# Reading an antibody interface, swap by swap

The starting design is an antibody Fv modelled against a bacterial DUF1737 domain-containing protein. Its VH loops sit mainly along a target helix, while VL reaches a neighbouring strand.

Target: MSSKLNYKIITAIGEENNQNNNAFEKLENMVSVYLNEGWRPVGGVSVSSVVGPKTTGSTKDTWFTRATQAIVRETNE

Starting design: VH: QVQLQESGPGLVKPSETLSLTCAVSGYSITRYAQLGWIRQPPGKGLEWIGSILYNGAAYYNPSLKSRVTISVDTSKNQFSLKLSSVTAADTAVYYCAGTSALNPESSNWGQGTLVTVSS VL: QSVLTQPPSVSAAPGQKVTISCSGSSSSSGFLFVSWYQQLPGTAPKRLIYDNNKRPSGIPDRFSGSKSGTSATLGITGLQTGDEADYYCGTGGDSFSEVFGGGTKLEIK

The two are predicted to dock like this:
């Protein structure tokens, strides 16, 4: 009989200039579901930006935000 | 066991709205990290349509965004897809899917339902 | 654009090893975590690999995944006739992918 620590990294990706595709809102919603299942965050949110391919019909690059949160949960076996 | 089951009309007329429901049994949809819809035209590849969380936050494939709505009904343990103004190009097998927050390594898919767009 | 490129088909004999590639564009914003899916004829896709190289419970270790830059690879060893299927790479989503490759048909000859 032992307890087990479970570790997971949650990542959300969104467009930097699109309120309807917001990485932070996505991550917040996703993490909240995990918190309700007994997971707890470990450390702060890690954020990075990446440039993505131009959208069809556009000459501008699209910037994306990648937001990441580590979470843990102890389970009994 | 956890099951996801698509339901809805198998035939939709052009210009009308395709409407599907995914019923989840054996598990509460409030425990899924994400829920969503994927489609596959006959003989072709997979295309993500959109995803939703139990609180109603939804995210859509940009190529479909103007025509698609995904919604959730937690009281019925169901979520749904509406795709408006359909054409023959929307003929596909439609799958619902999700990943549990309790067991994040698992991914559940429905068996899929063929929707044909034809007059 | 953000299309994931896969070979249309690969073939090998039973017992052999095969690899299936998945390439993103040079600026693949969603190519952080890659999943691999198996679709047996007439069935729904099944996730074989998540987070680039992790196997869900119940997936045998003869299935493996790797990723380097914008390129990912599914490896299958000890091929069995039951492995004949379409294989898709996908990325961009936590529970299921938001972008899929075009698929690779694996033929066992």
């Amino acid at each position: 009989m032992s307890s087990k620590l479970n570790y997971k990294i949650i990542t959300a990706i969104g467009e930097e200039n699109n309120q309807n595709n917001n990485a932070f809102e996505k991550l917040e919603n996703m993490v909240s579901v995990y918190l309700n299942e007994g997971w707890r965050p470990v450390g702060g949110v890690s954020v990075s930006s990446v440039v993505g391919p131009k959208t069809t019909g556009s000459t501008k690059d699209t910037w994306f935000t990648r937001a990441t949160q580590a979470i843990v949960r102890e389970t009994n076996e | 066991q956890v099951q996801l089951q698509e339901s809805g009309p198998g035939l939709v007329k052009p210009s009308e709205t395709l409407s599907l429901t995914c019923a989840v049994s054996g598990y509460s949809i409030t425990r899924y990290a994400q829920l969503g819809w994927i489609r596959q035209p006959p003989g072709k590849g997979l295309e993500w349509i959109g995803s939703i969380l139990y609180n109603g936050a939804a995210y859509y494939n940009p190529s479909l965004k103007s025509r698609v709505t995904i919604s959730v009904d937690t009281s019925k343990n169901q979520f749904s897809l509406k795709l408006s103004s359909v054409t023959a190009a929307d003929t596909a097998v439609y799958y619902c899917a999700g990943t549990s927050a309790l067991n994040p390594e698992s991914s559940n898919w429905g068996q899929g339902t063929l929707v044909t767009v034809s007059s | 654009q953000s299309v994931l490129t896969q070979p249309p088909s690969v073939s090998a004999a039973p017992g052999q090893k095969v690899t299936i590639s998945c390439s993103g564009s040079s600026s693949s914003s969603g190519f952080l975590f890659v999943s691999w899916y198996q679709q047996l004829p007439g069935t729904a896709p099944k996730r074989l690999i998540y987070d680039n190289n992790k196997r869900p419970s119940g997936i045998p270790d003869r299935f493996s995944g790797s990723k380097s830059g914008t390129s990912a690879t599914l490896g299958i060893t000890g091929l069995q006739t039951g492995d004949e299927a379409d294989y898709y790479c996908g990325t961009g989503g936590d529970s299921f992918s938001e972008v899929f490759g075009g698929g690779t048909k694996l033929e066992i000859k």

Numbering is sequential along each chain. Antibody residues carry a VH or VL label, and unlabelled residues belong to the target. Every structure and binding outcome here is computed, not measured.

Two salt bridges flank the site, VH R31 with E37 and VL D94 with K8. Between them, VH A101 nestles against V33, Y34 and E37, while VH N55 and VH Y59 hydrogen-bond to N29. Each step edits the baseline, the best design so far.

## Step 1: VH A101G, VH P104L, VL S29G

Q: What do two glycines and a leucine do to these loops?

A: Predicted binding is weaker. VH A101 and VH P104 originally share Y34 and W39, and the VL S29 backbone bonds to R66. The variant cannot be placed reliably, perhaps because adding glycines and removing proline loosens the loops.

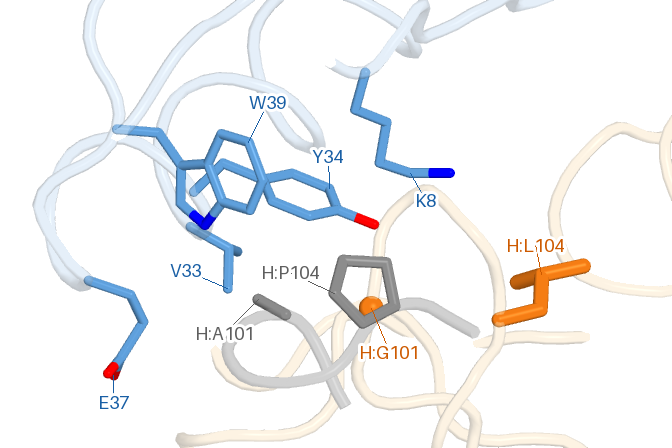
VH A101G and VH P104L overlaid on the baseline pose, with old side chains gray, new ones orange and target residues, including Y34 and W39, blue. The close-ups each come from a single predicted structure, whose polar contacts are dashed; the text follows the consensus of the predictions, so the two can differ.

## Step 2: VH R31F, VH N55D

Q: What if VH trades a positive charge for a ring and gains an acid?

A: These swaps are expected to reduce affinity, and the pose becomes uncertain. Phenylalanine cannot reproduce arginine's salt bridge to E37, and aspartate may suit N29 less well than asparagine does.

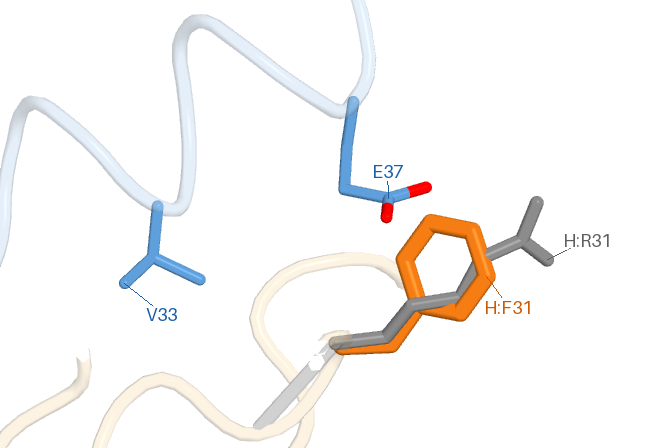
VH R31F overlaid on the baseline pose near V33 and E37.

## Step 3: VH R31L, VL L32I

Q: How do leucine and isoleucine fare here?

A: The variant is expected to be a weaker binder. No dependable pose emerges. E37 again loses its charged partner, though reshaping VL L32, which rests on T11, may also matter.

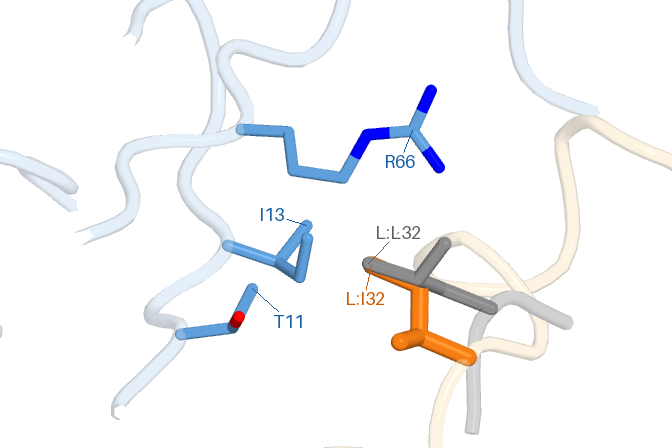
VL L32I with T11, I13 and R66.

## Step 4: VH Y54I, VH P104D

Q: What happens when two rings give way to isoleucine and aspartate?

A: Predicted binding is about the same, so the baseline stays. VH I54 only grazes V33, and VH D104 gives up proline's packing against K8, Y34 and W39. Backbone bonds to W39 and R73 also go. A new salt bridge from VH E105 to K8 and packing of VH N55 against N29 may compensate.

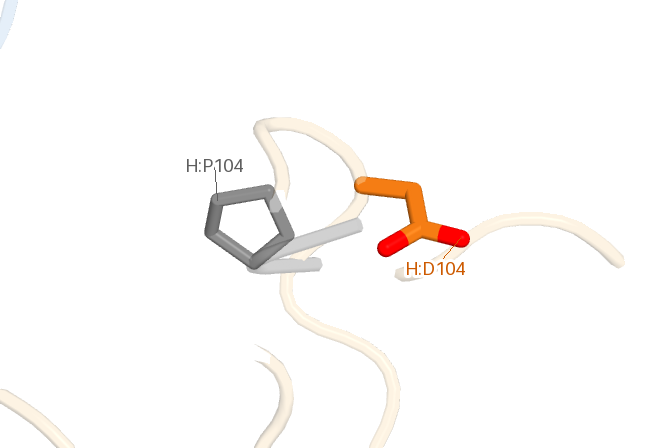
VH P104D with the baseline overlaid on the new pose and no target residue close enough to draw.

## Step 5: VH T30A, VH Y59E, VH A101F

Q: What comes of a swap in each VH binding loop?

A: Predicted binding is weaker, with no clear placement. VH T30 only brushes V33 beforehand, but VH Y59 engages K26 and N29, and VH A101 lies against the helix, where phenylalanine may be too bulky.

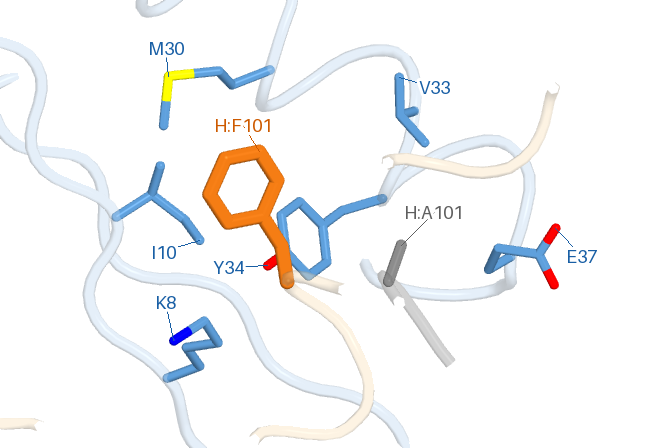
VH A101F overlaid on the baseline pose near V33, Y34 and E37.

## Step 6: VH A33G, VH Y59L

Q: How does the site respond to smaller side chains?

A: The pair is expected to reduce affinity. Glycine removes the methyl that meets Y34, and leucine lacks tyrosine's hydroxyl for bonding to N29. Either could matter, but the new contacts are unresolved.

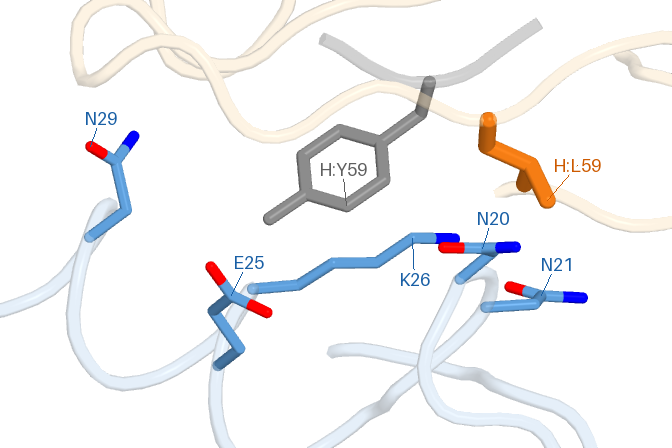
VH Y59L with E25, K26 and N29.

## Step 7: VH A101E, VL D94Y

Q: What if VH gains an acid and VL gives one up?

A: This design is expected to be a weaker binder, and its position is uncertain. Replacing alanine with glutamate beside E37 may cause repulsion, while tyrosine cannot keep aspartate's salt bridge to K8.

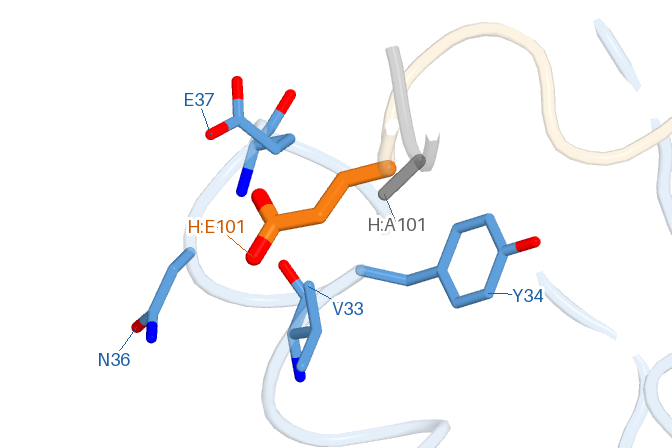
VH A101E overlaid on the baseline pose near Y34 and E37.

## Step 8: VH L102S, VL F33Y

Q: What do two new hydroxyls bring?

A: Predicted binding is stronger, and both swaps enter the baseline. VH S102 keeps the backbone bond to R73 and now rests against E37. Where VL F33 only skims T11, tyrosine lies against K8 and I9 and hydrogen-bonds to the I9 backbone, plausibly satisfying an exposed strand edge. VL E98 also gains a salt bridge to K26. The two swaps' contributions cannot be separated.

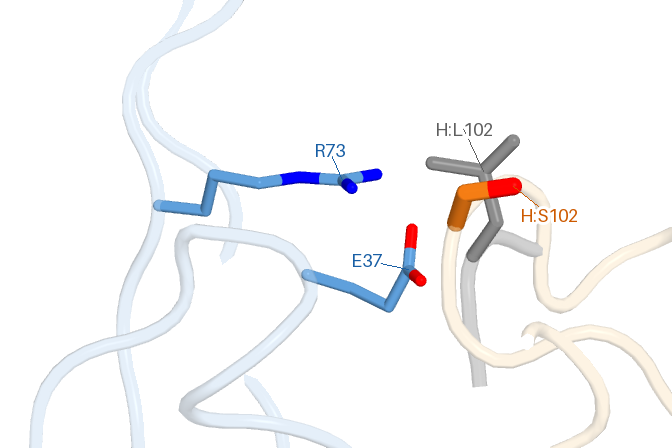
VH L102S with E37 and R73.

## Step 9: VL G30L, VL S95D

Q: How do extra bulk and charge play out in VL?

A: Predicted binding is essentially unchanged, and neither swap is kept. Neither residue at VL 30 holds a steady contact, while VL D95 trades serine's bond to K8 for a faint touch on K26. The pose shifts, and new VH Y54 contacts with S32 and N36 may offset losing the E37 salt bridge and VH A33's packing against Y34.

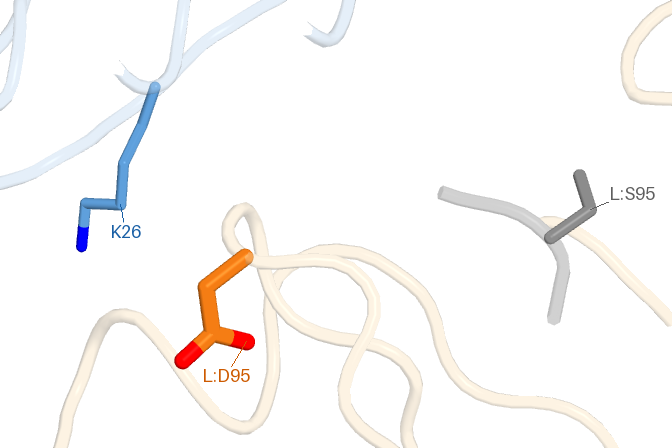
VL S95D near K26, with the baseline overlaid on the new pose.

## Step 10: VH T30I, VL L32I, VL D94T

Q: What about three side chains that branch near the backbone?

A: Predicted binding is much weaker. In the baseline, VH T30 is peripheral, VL L32 meets I9, and VL D94 touches M30 and bonds to Y34. Disturbing those VL contacts may be costly, but without a trustworthy pose the cause stays open.

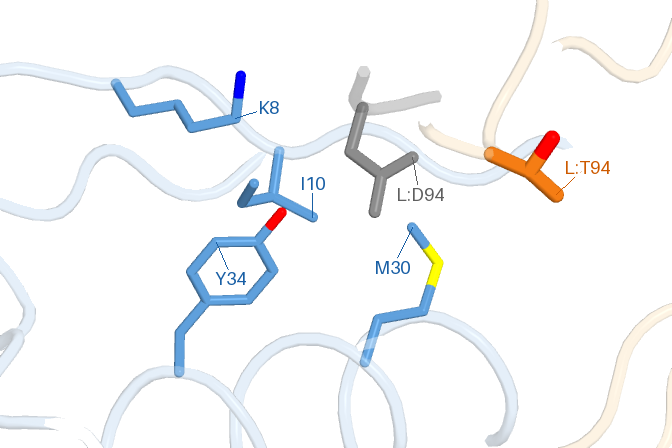
VL D94T overlaid on the baseline pose near K8, M30 and Y34.

## Step 11: VH L53Y, VH A101H

Q: How do two aromatic rings fare against the helix?

A: They are expected to reduce affinity sharply, leaving no convincing pose. VH L53 already touches N29, and VH A101 sits against Y34 and E37, so crowding is a plausible cause.

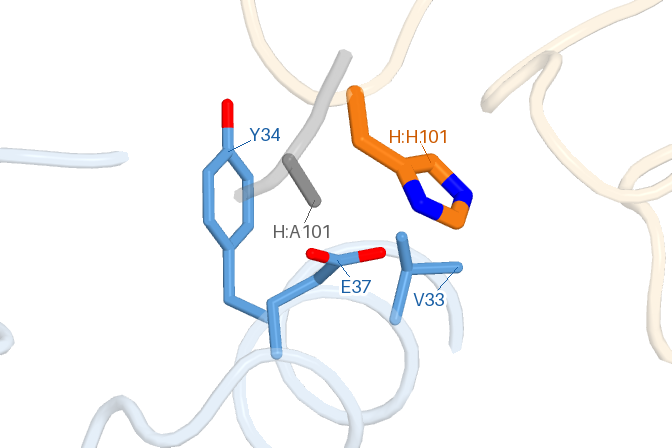
VH A101H with V33, Y34 and E37.

## Step 12: VH R31K, VH S102T, VL G93V

Q: What follows from two conservative VH swaps and a VL valine?

A: The result is expected to be a much stronger binder and becomes the baseline. VH K31 preserves the E37 salt bridge, while VH T102 hydrogen-bonds to that same acid and keeps its backbone bond to R73.

VL V93 loses glycine's backbone bond to T11 and hardly reaches I13, but the pose shifts. VL D94 leaves M30 and Y34 for T11 and A12, VH Q34 meets M30, and VL E98 loses its bridge to K26. The gain may reflect this overall fit, and no single swap can claim it.

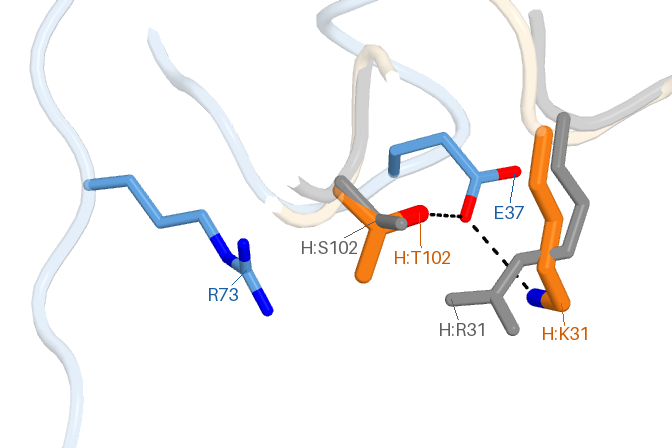
VH S102T and VH R31K with E37 and R73.

## Step 13: VH T102E, VL V93W, VL D94F

Q: What do an acid and two aromatics change?

A: Predicted binding is far weaker. Glutamate loses threonine's bond to E37, as like charges would suggest. VL W93 reaches K26 and M30, and VL F94 meets M30 and V33, but aspartate's strand contacts and K26 salt bridge disappear. The shifted pose also separates VH K31 from E37. New hydrophobic packing apparently cannot repay these losses.

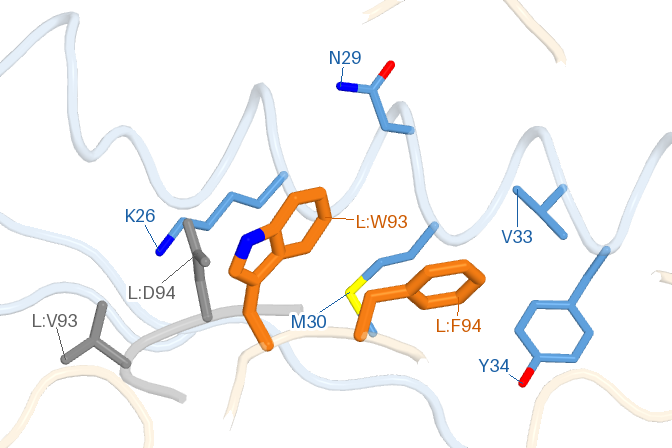
VL D94F and VL V93W near K26, M30 and V33, with the baseline overlaid on the new pose.

## Step 14: VH A33L, VL F96Y

Q: What if two packing residues grow?

A: The variant is expected to be a much weaker binder. VH L33 meets M30 instead of Y34, and VL Y96 keeps K26 but trades A12 and M30 for N29. The E37 salt bridge breaks as the pose moves, suggesting that added bulk or polarity displaces the antibody.

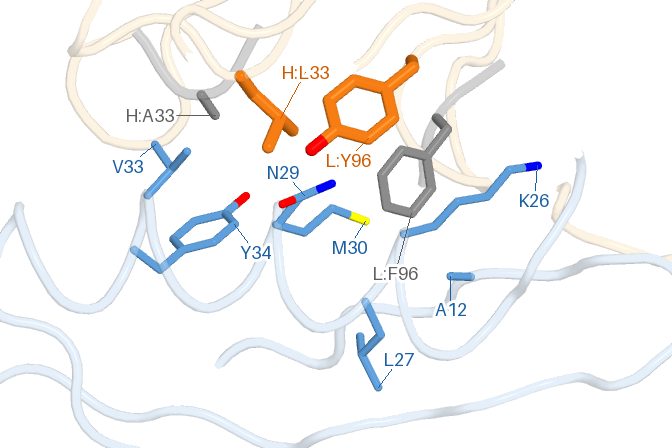
VL F96Y and VH A33L with A12, K26, N29, M30 and Y34.

## Step 15: VL S95K, VL F96H

Q: How do lysine and histidine fare between strand and helix?

A: They are expected to reduce affinity greatly, and no reliable pose results. VL S95 touches I10 and hydrogen-bonds to the T11 backbone, while VL F96 covers A12, K26 and M30. Lysine lacks serine's short hydroxyl, and histidine may be too polar for that patch.

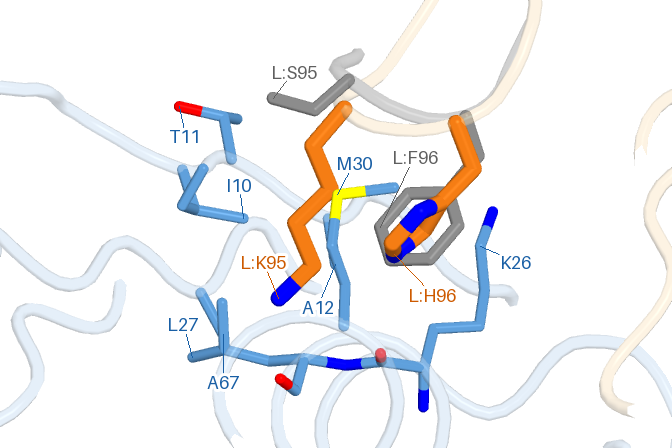
VL S95K and VL F96H overlaid on the baseline pose near T11, A12, K26 and M30.

## The resulting design

The best design comes from step 12. Relative to the start, it carries VH R31K, VH L102T, VL F33Y and VL G93V. Its predicted binding is far stronger, though confidence in the modelled interface is moderate.

Final design: VH: QVQLQESGPGLVKPSETLSLTCAVSGYSITKYAQLGWIRQPPGKGLEWIGSILYNGAAYYNPSLKSRVTISVDTSKNQFSLKLSSVTAADTAVYYCAGTSATNPESSNWGQGTLVTVSS VL: QSVLTQPPSVSAAPGQKVTISCSGSSSSSGFLYVSWYQQLPGTAPKRLIYDNNKRPSGIPDRFSGSKSGTSATLGITGLQTGDEADYYCGTGVDSFSEVFGGGTKLEIK

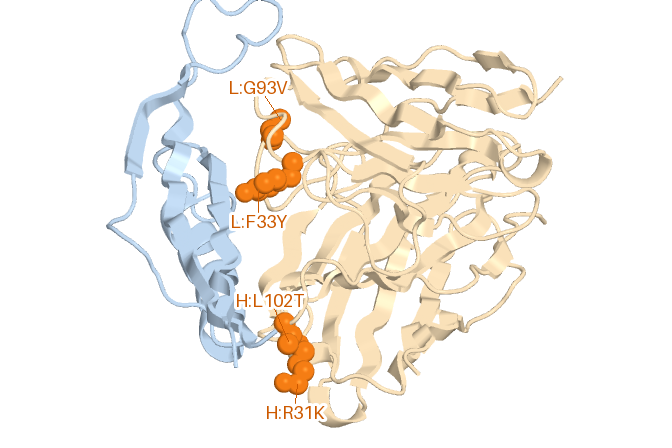
The final complex, with the target pale blue, the antibody pale orange and changed side chains as orange spheres.

## What this target wants

Along the helix, the predictions favor a positive charge at VH 31 and a small hydroxyl side chain at VH 102, both facing E37. They favor alanines at VH 33 and VH 101 against Y34, with VH N55 and VH Y59 bonding to N29.

Along the strand, they favor side chains that hydrogen-bond to the target backbone: VL Y33 to I9, VL S95 to T11 and VL D94 to I13. That aspartate also pairs with K26, while VL F96 supplies a nonpolar ring over A12 and M30.

Designs fare worse in prediction when they remove the charge at VH 31 or VL 94, replace either alanine, or make VL 96 more polar. Because every step combines swaps, these preferences are inferences from groups of changes.